Student: What surface of the target does this binder cover? The target is a DUF4362 domain-containing protein from Bacillus weihaiensis, possibly just one domain of it, and the binder is a 91-residue minibinder.

Target: MNENELSRGVSSDFIPSVEDIVDSHGDIRNLETFFTYLEKVSEKVPETIRVVKYTTEGAPIIHDLAYDGENHIISTIDSTRDEFGQGDISRAICKSIEKEEMVDRTDYSLSGCDVVEHDRLILVEWE

Starting binder: MRILEVKEYKDTVDILFEVNGKKFKKIVSRRFYERILKILEENGGKVEPVKDVLEELAKEAKSPSHLLLEYKGEPYFVEIEKGNIEIKRVQ

This is the structural model for those sequences.
Amino acid sequence: MNENELSRGVSSDFIPSVEDIVDSHGDIRNLETFFTYLEKVSEKVPETIRVVKYTTEGAPIIHDLAYDGENHIISTIDSTRDEFGQGDISRAICKSIEKEEMVDRTDYSLSGCDVVEHDRLILVEWE
Amino acid sequence: MRILEVKEYKDTVDILFEVNGKKFKKIVSRRFYERILKILEENGGKVEPVKDVLEELAKEAKSPSHLLLEYKGEPYFVEIEKGNIEIKRVQ
């Protein structure tokens, strides 16, 4: 066993920052930060947020959304801590965040991404 | 209990569902989701004989949780608890 294998426990101990948006099985911390971000995007002000999502198995999936102040949102999904997943970091350049209002919820999704796997649900706001 | 929507991605599946009037959005790793479905398929949708097979899967789950998933048009309730996974057919 080499030294790189001995550091394996440290990389699995992710702790979100106090300002991060955290989705714990549908219980979302700092949801207001997400709405402020949408406001910044509509005003064409550059801004970056981090959305941390936990799988039902307990793994954090880290999704960074970096708006450039113009036409693009850079989306980075870090799944390296998900033992059931592909365990990679994936990046895309996306056009927009789309809002879909329904009777009992509002869905917020990335759209127009050059890597299609990033065209996905970001958050759900239940009524 | 009912499933509202299932959104499948390459690495995860988002399952939106309702239990006892409460609504959930759960993110399930695709491999975990597929292993549960495979166990159900290998046992013809029967939940009683899968108990021993679920023991290995339960060792990899880190926290209590629950979700609702669909197999051949029928909903199944999956309960994850301290190294145990139980699956129950809904109805």

Tutor: It covers several strands and their neighbouring loops. The target's Leu121, Val124 and Trp126 form a hydrophobic patch bordered by charged residues, while Thr56, Glu57 and Phe84 lie in loops. All the structures and binding outcomes we discuss are computed, not measured. We compare each mutant with the parent, the best design so far.

Student: Do Leu16→Phe and Ser63→His together make this a weaker binder?

Tutor: Not weaker; predicted to be stronger, in fact. On the binder's second strand, Leu16 touches the target's Arg105 and Trp126. Phe also reaches Leu121 and Val124, so the ring plausibly fills that patch better. Loop residue 63 goes from grazing the target to resting on its Gly58. Neither substitution can take sole credit, and both enter the new parent.

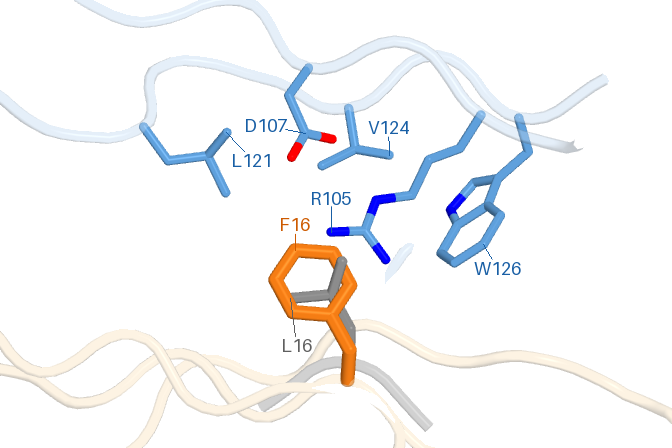
Leu16→Phe near target Arg105, Leu121, Val124 and Trp126, with the old side chain gray, the new one orange and target residues blue. Here and below, any dashes link polar atoms that lie close in one sampled model; the text follows the consensus of the predictions, so the two can differ.

Student: Briefly: Ile27→Thr and binding?

Tutor: Predicted to impair it severely. On the binder's third strand, Ile27 lies against target Lys53 and Thr55 and makes a backbone hydrogen bond with Thr56. The mutant has no reliable pose. This parent may depend on the nonpolar bulk that Thr lacks.

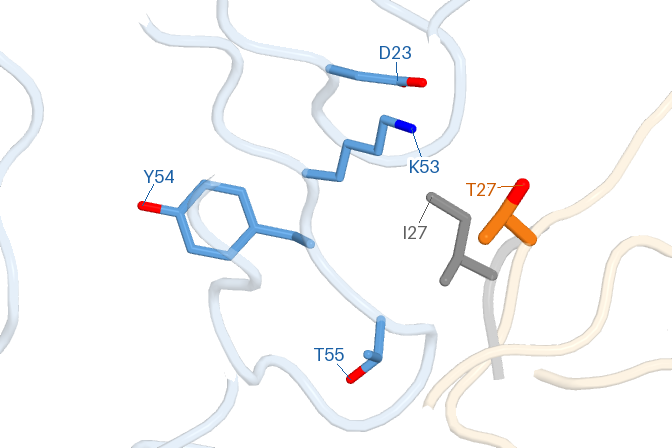
Ile27→Thr laid onto the parent's pose, near target Lys53 and Thr55.

Student: Does Ile27→Thr with Lys46→Asn bind more tightly than the parent?

Tutor: No; predicted binding is far weaker, again without a dependable pose. The binder's Lys46 is in a loop with no lasting target contact, and Thr27 alone is enough to give such a drop.

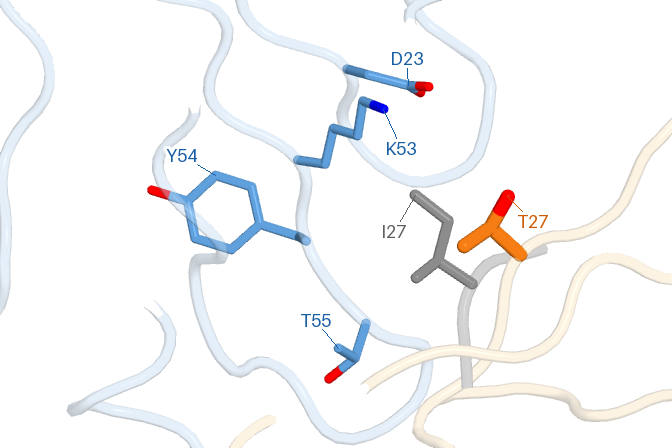
Ile27→Thr overlaid on the parent's pose, beside target Asp23, Lys53 and Thr55.

Student: Would Ile27→Thr with Glu60→Pro make the binder better?

Tutor: Probably not; it looks much worse in the prediction. Thr27 keeps the backbone bond but loses the packing against target Lys53 and Thr55. In the binder's second helix, Pro60 gives up Glu's contact with target Phe84, and nearby Leu57 loses that contact too. We keep the parent.

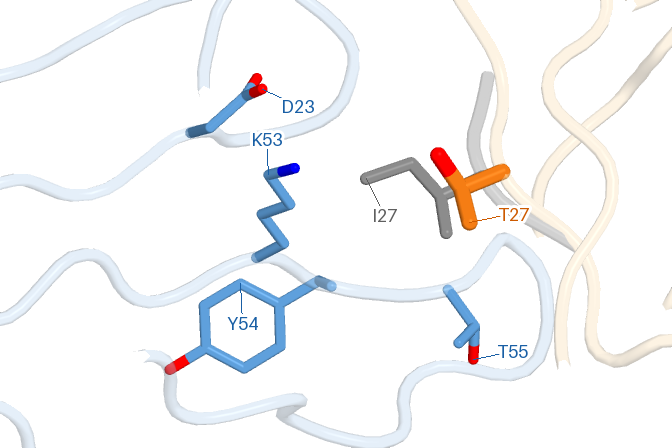
Ile27→Thr beside target Lys53, Tyr54 and Thr55.

Student: If we introduce Lys25→His, should we expect improvement?

Tutor: No, expect no meaningful change. This third-strand residue loses its salt bridge to target Asp23 but still touches Val124, while the binder's Asp14 gains contact with target Leu121. The bridge seems dispensable, but the parent stays.

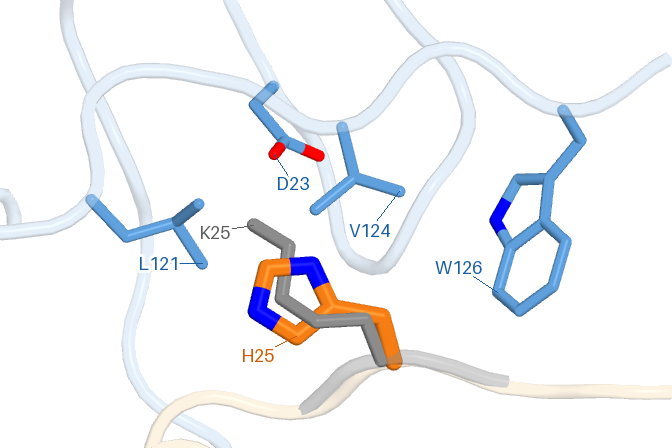
Lys25→His near target Asp23 and Val124.

Student: I wonder whether Leu68→Ala weakens binding.

Tutor: Yes, it is predicted to be a much weaker binder. Neither Leu nor Ala at this fourth-strand position steadily touches the target. Yet the pose shifts, the binder's Leu67 leaves target Thr56, and salt bridges to target Glu83 and Glu117 disappear. Leu68 may support the fold that holds those contacts in place.

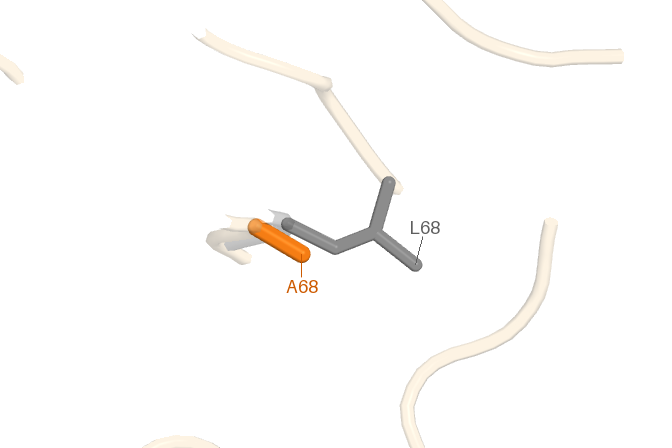
Leu68→Ala, with the parent laid onto the new pose and no target residue close enough to draw.

Student: What do Tyr9→Lys and Ser29→His do to binding?

Tutor: They impair it greatly in the prediction, and no convincing pose emerges. The binder's loop residue Tyr9 lies against target Arg120 and hydrogen-bonds to the Leu121 backbone. Its third-strand Ser29 hydrogen-bonds to target Glu57 and Asp82. Lys might be repelled by Arg120, or His might crowd a site suited to Ser; we cannot separate the two.

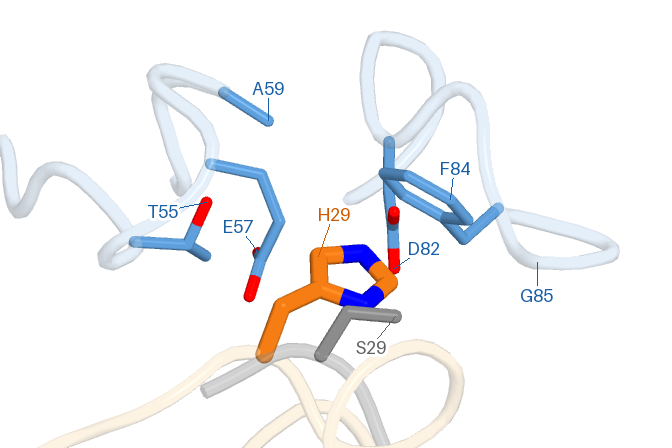
Ser29→His laid onto the parent's pose, near target Glu57, Asp82 and Phe84.

Student: Does the mutant with Lys25→His and Leu67→Phe bind more tightly?

Tutor: Yes, it is predicted to. The binder's His25 again drops the bridge to target Asp23 and keeps Val124. On the fourth strand, Phe67 contacts target Thr56, as Leu does. Since His25 alone is neutral, the gain points to Phe67, perhaps through a snugger fit. Both carry forward.

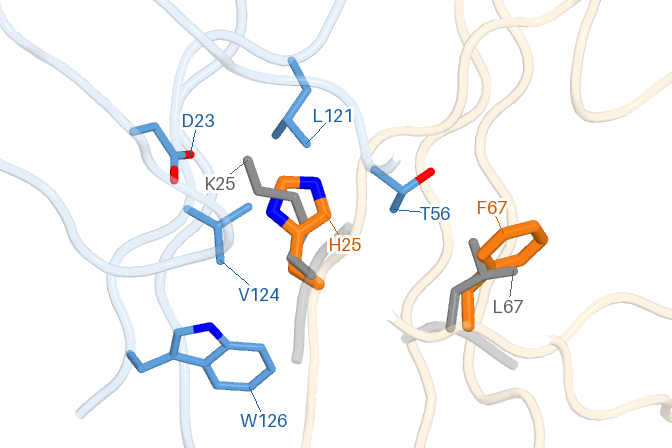
Lys25→His and Leu67→Phe with target Asp23, Thr56 and Val124.

Student: Would Lys7→Asp with Phe32→His help?

Tutor: Probably not; predicted binding is worse. On the binder's first strand, Asp7 loses Lys's salt bridge to target Asp107, and Tyr9 loses its bond to target Leu121. In the first helix, His32 retains Phe's contacts with target Glu57 and Phe84 and adds a hydrogen bond to Glu57. Either the charge reversal or the more polar ring could be costly.

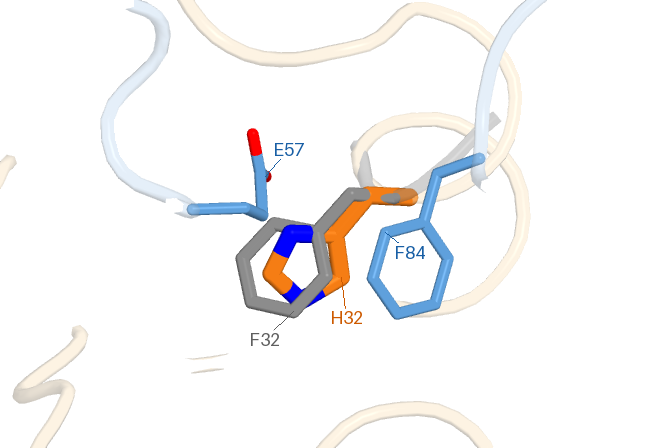
Phe32→His beside target Glu57 and Phe84.

Student: If we introduce Ile27→Thr into this parent, should we expect improvement?

Tutor: No, expect essentially no change. Thr27 loses target Thr55 but keeps Lys53 and the backbone bond to Thr56. The same substitution is very damaging in the earlier parent, so the binder's His25 and Phe67 apparently make it tolerable. Ile stays.

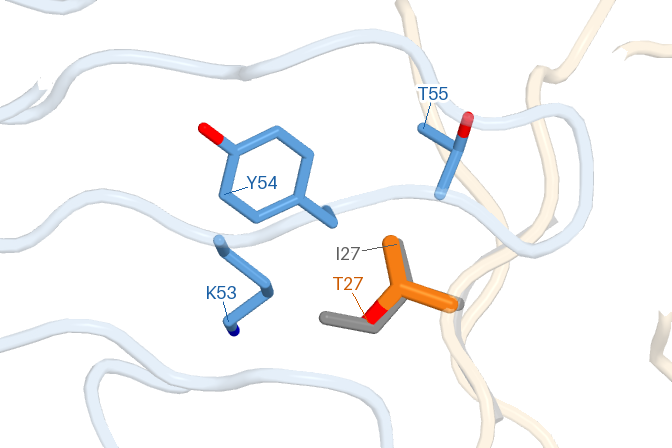
Ile27→Thr near target Lys53, Tyr54 and Thr55.

Student: Can you tell me whether Ala61→Thr makes it a weaker binder?

Tutor: Not weaker; the prediction is stronger. In the loop after the binder's second helix, Ala61 only brushes target Glu57, whereas Thr sits against it. A slightly larger side chain probably closes a gap while suiting the polar surroundings. This mutant becomes the parent.

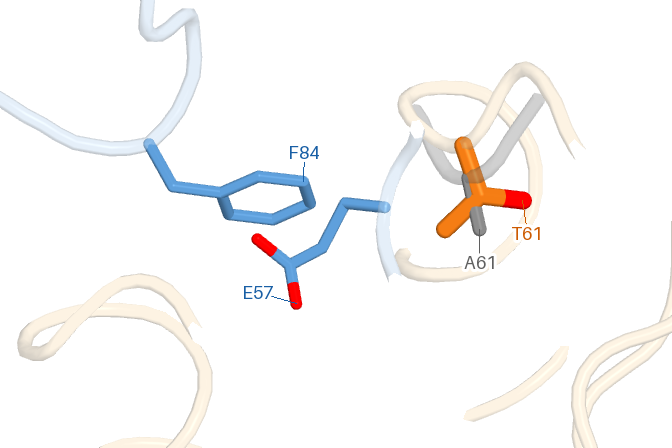
Ala61→Thr beside target Glu57 and Phe84.

Student: And the effect of Ser65→Gly with Ile80→Val?

Tutor: They are predicted to impair binding. The binder's Ser65 and Ile80, on its fourth and fifth strands, both press against target Thr56, and their smaller replacements hardly reach it. The binder's Thr61 also loses target Glu57. Trimming here seems to loosen the fit, though either substitution could be responsible.

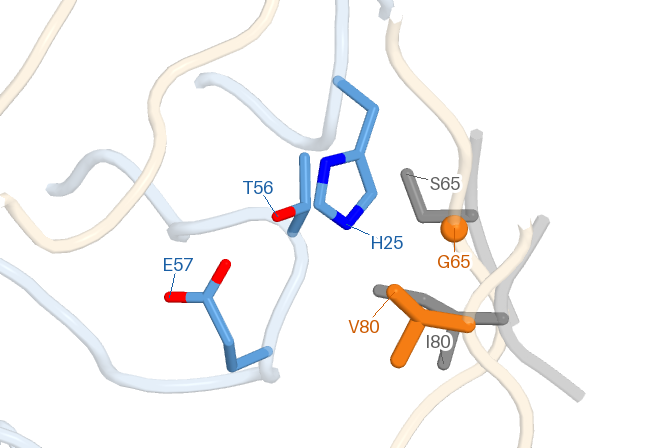
Ser65→Gly and Ile80→Val near target His25, Thr56 and Glu57.

Student: Does Ile27→Thr with Glu60→Pro bind more tightly than the current parent?

Tutor: No, predicted binding is essentially unchanged. Thr27 keeps only its backbone bond to target Thr56. Pro60 now touches target Glu83 and Phe84, and removes the negative charge near Glu83. This parent absorbs a pair that the earlier one cannot, but we adopt neither.

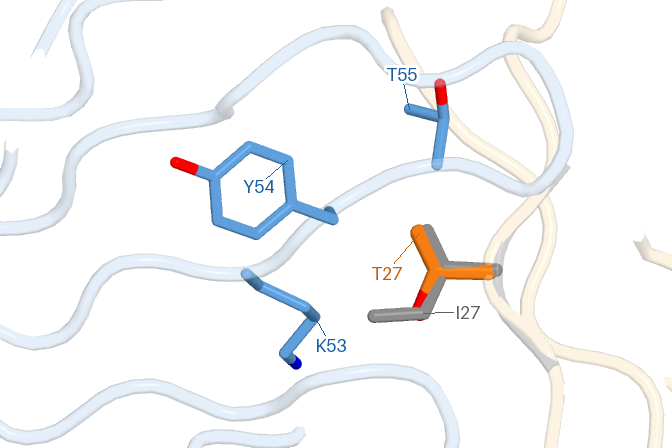
Ile27→Thr with target Lys53, Tyr54 and Thr55.

Student: Would Phe67→Asn make the binder better?

Tutor: Probably not; it looks far worse in the model. Asn still touches target Thr56, so the contacts alone do not explain the drop. A small polar amide may be a poor substitute for a broad nonpolar ring, against the target or within the binder itself.

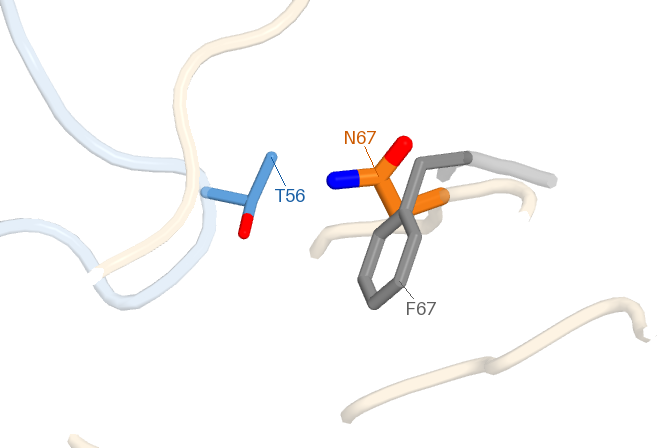
Phe67→Asn beside target Thr56.

Student: Should we expect improvement from Ile27→Thr alone, now that Thr61 is present?

Tutor: No, expect about the same binding. Thr27 again holds target Lys53 and the Thr56 backbone while losing Thr55. The tolerance persists, with no reason to replace Ile.

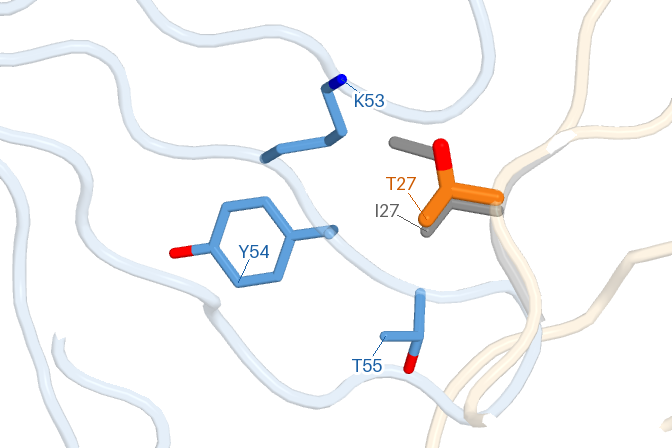
Ile27→Thr next to target Lys53 and Thr55.

Student: Might Lys10→Arg with Glu60→Phe weaken binding?

Tutor: Not weaker, just equivalent in the prediction. The binder's loop residue Lys10 contacts target Glu117; Arg forms salt bridges with Glu117 and Asp88 and also reaches Gln86. Phe60 rests on target Glu83 and Phe84, but the binder's Thr61 loses target Glu57. Gains and losses may cancel, or exposed salt bridges may add little. The parent stays.

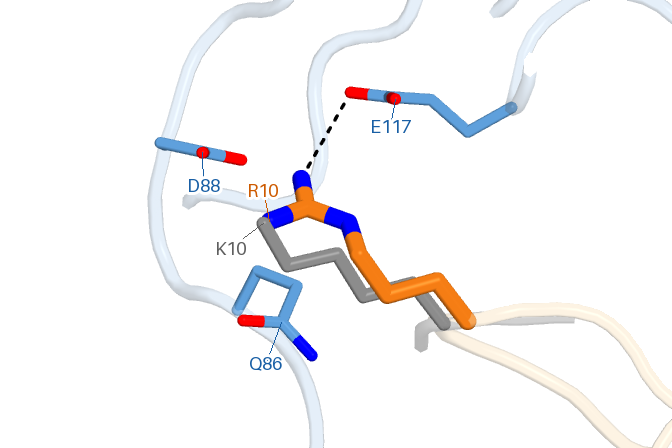
Lys10→Arg near target Gln86, Asp88 and Glu117.

Student: Briefly: Lys7→Arg with Phe16→Leu?

Tutor: No appreciable effect is predicted. Arg7 preserves the bridge to target Asp107. Leu16 loses target Leu121 but keeps Arg105, Val124 and Trp126, while the binder's His25 picks up Leu121 and its Leu4 picks up Trp126. Neighbours seem able to compensate, so Phe16 is not essential here, though we keep it.

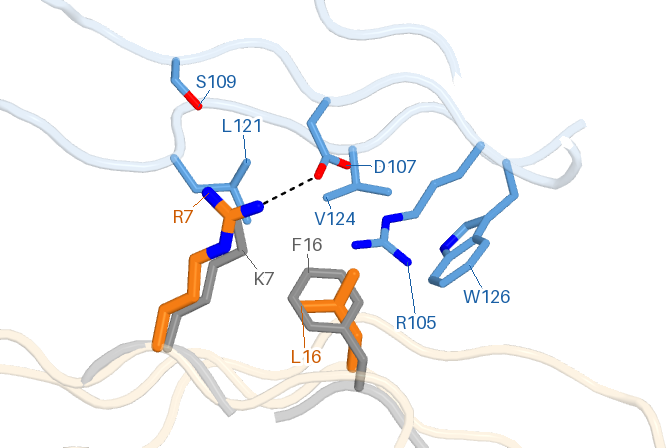
Phe16→Leu and Lys7→Arg near target Arg105, Asp107, Leu121 and Trp126.

Student: Does Glu5→Arg with Lys26→Arg bind more tightly?

Tutor: No, computed binding barely moves. On the binder's first strand, Arg5 turns a salt bridge with target Arg105 into a like-charge encounter, and Lys7 loses target Asp107. On the third strand, Arg26 keeps Lys's contacts with target His25 and Thr56 and adds a hydrogen bond to the target's His25 backbone. That may offset the losses, or those bridges may matter little. Neither substitution is kept.

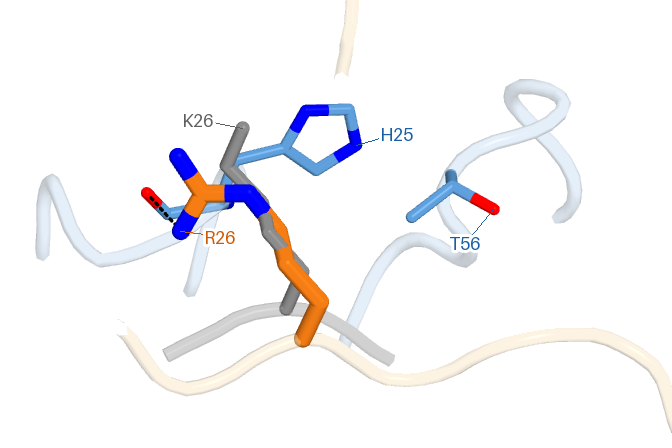
Lys26→Arg beside target His25 and Thr56.

Student: Would Phe16→Leu with Phe67→Val be an improvement?

Tutor: Probably not; predicted binding is far worse. Leu16 again loses target Leu121, and Val67 still touches Thr56. The binder's Lys23 and Lys62 lose packing on target Asp104 and a bridge to Glu83, respectively. Since Leu16 is tolerated alongside Arg7, suspicion falls on Val67, suggesting that this position needs size as well as hydrophobicity.

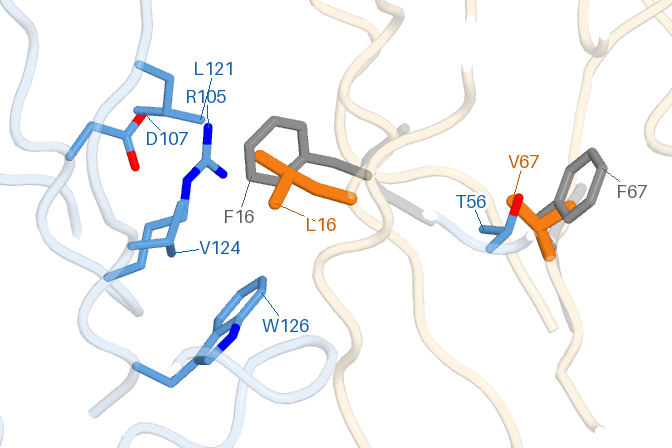
Phe16→Leu and Phe67→Val with target Thr56, Arg105, Leu121 and Trp126.

Student: Which design comes out best, and what does this target want?

Tutor: The best carries Leu16→Phe, Lys25→His, Ala61→Thr, Ser63→His and Leu67→Phe. It is predicted to bind far better than the start, with a confidently modelled interface.

Final binder: MRILEVKEYKDTVDIFFEVNGKKFHKIVSRRFYERILKILEENGGKVEPVKDVLEELAKETKHPSHFLLEYKGEPYFVEIEKGNIEIKRVQ

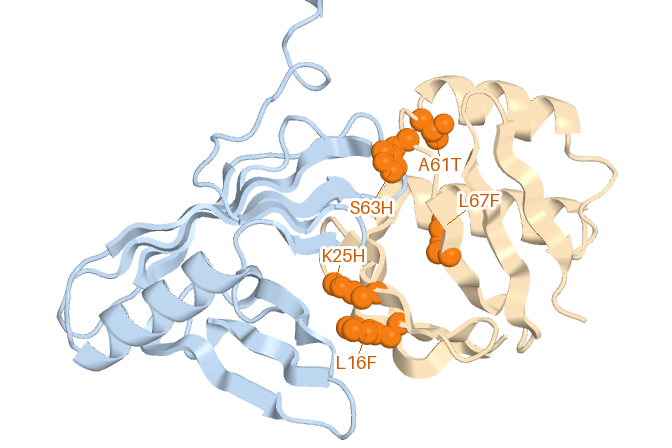
The final complex, with the target pale blue, the binder pale orange and the side chains that differ from the start as orange spheres.

Tutor: The predictions favor close packing around the target's Thr56 and Glu57. On the binder, that means a large aromatic at 67, Thr at 61, and Ser65 and Ile80 left untrimmed. Position 27 supplies a backbone bond, and Ile is the safer choice because Thr is tolerated only in the later parents.

They also favor Phe, or in some settings Leu, at binder position 16, over the target's Val124 and Trp126. The binder's Phe32 against target Phe84, Tyr9 against Arg120, Ser29 by Asp82 and positive residue 7 by Asp107 are worth keeping, although the evidence comes from paired substitutions.

Extra salt bridges bring no clear predicted gain. Above all, the predictions argue against a small or polar residue at binder position 67, and against shrinking Leu68, which seems to support the interface without touching the target.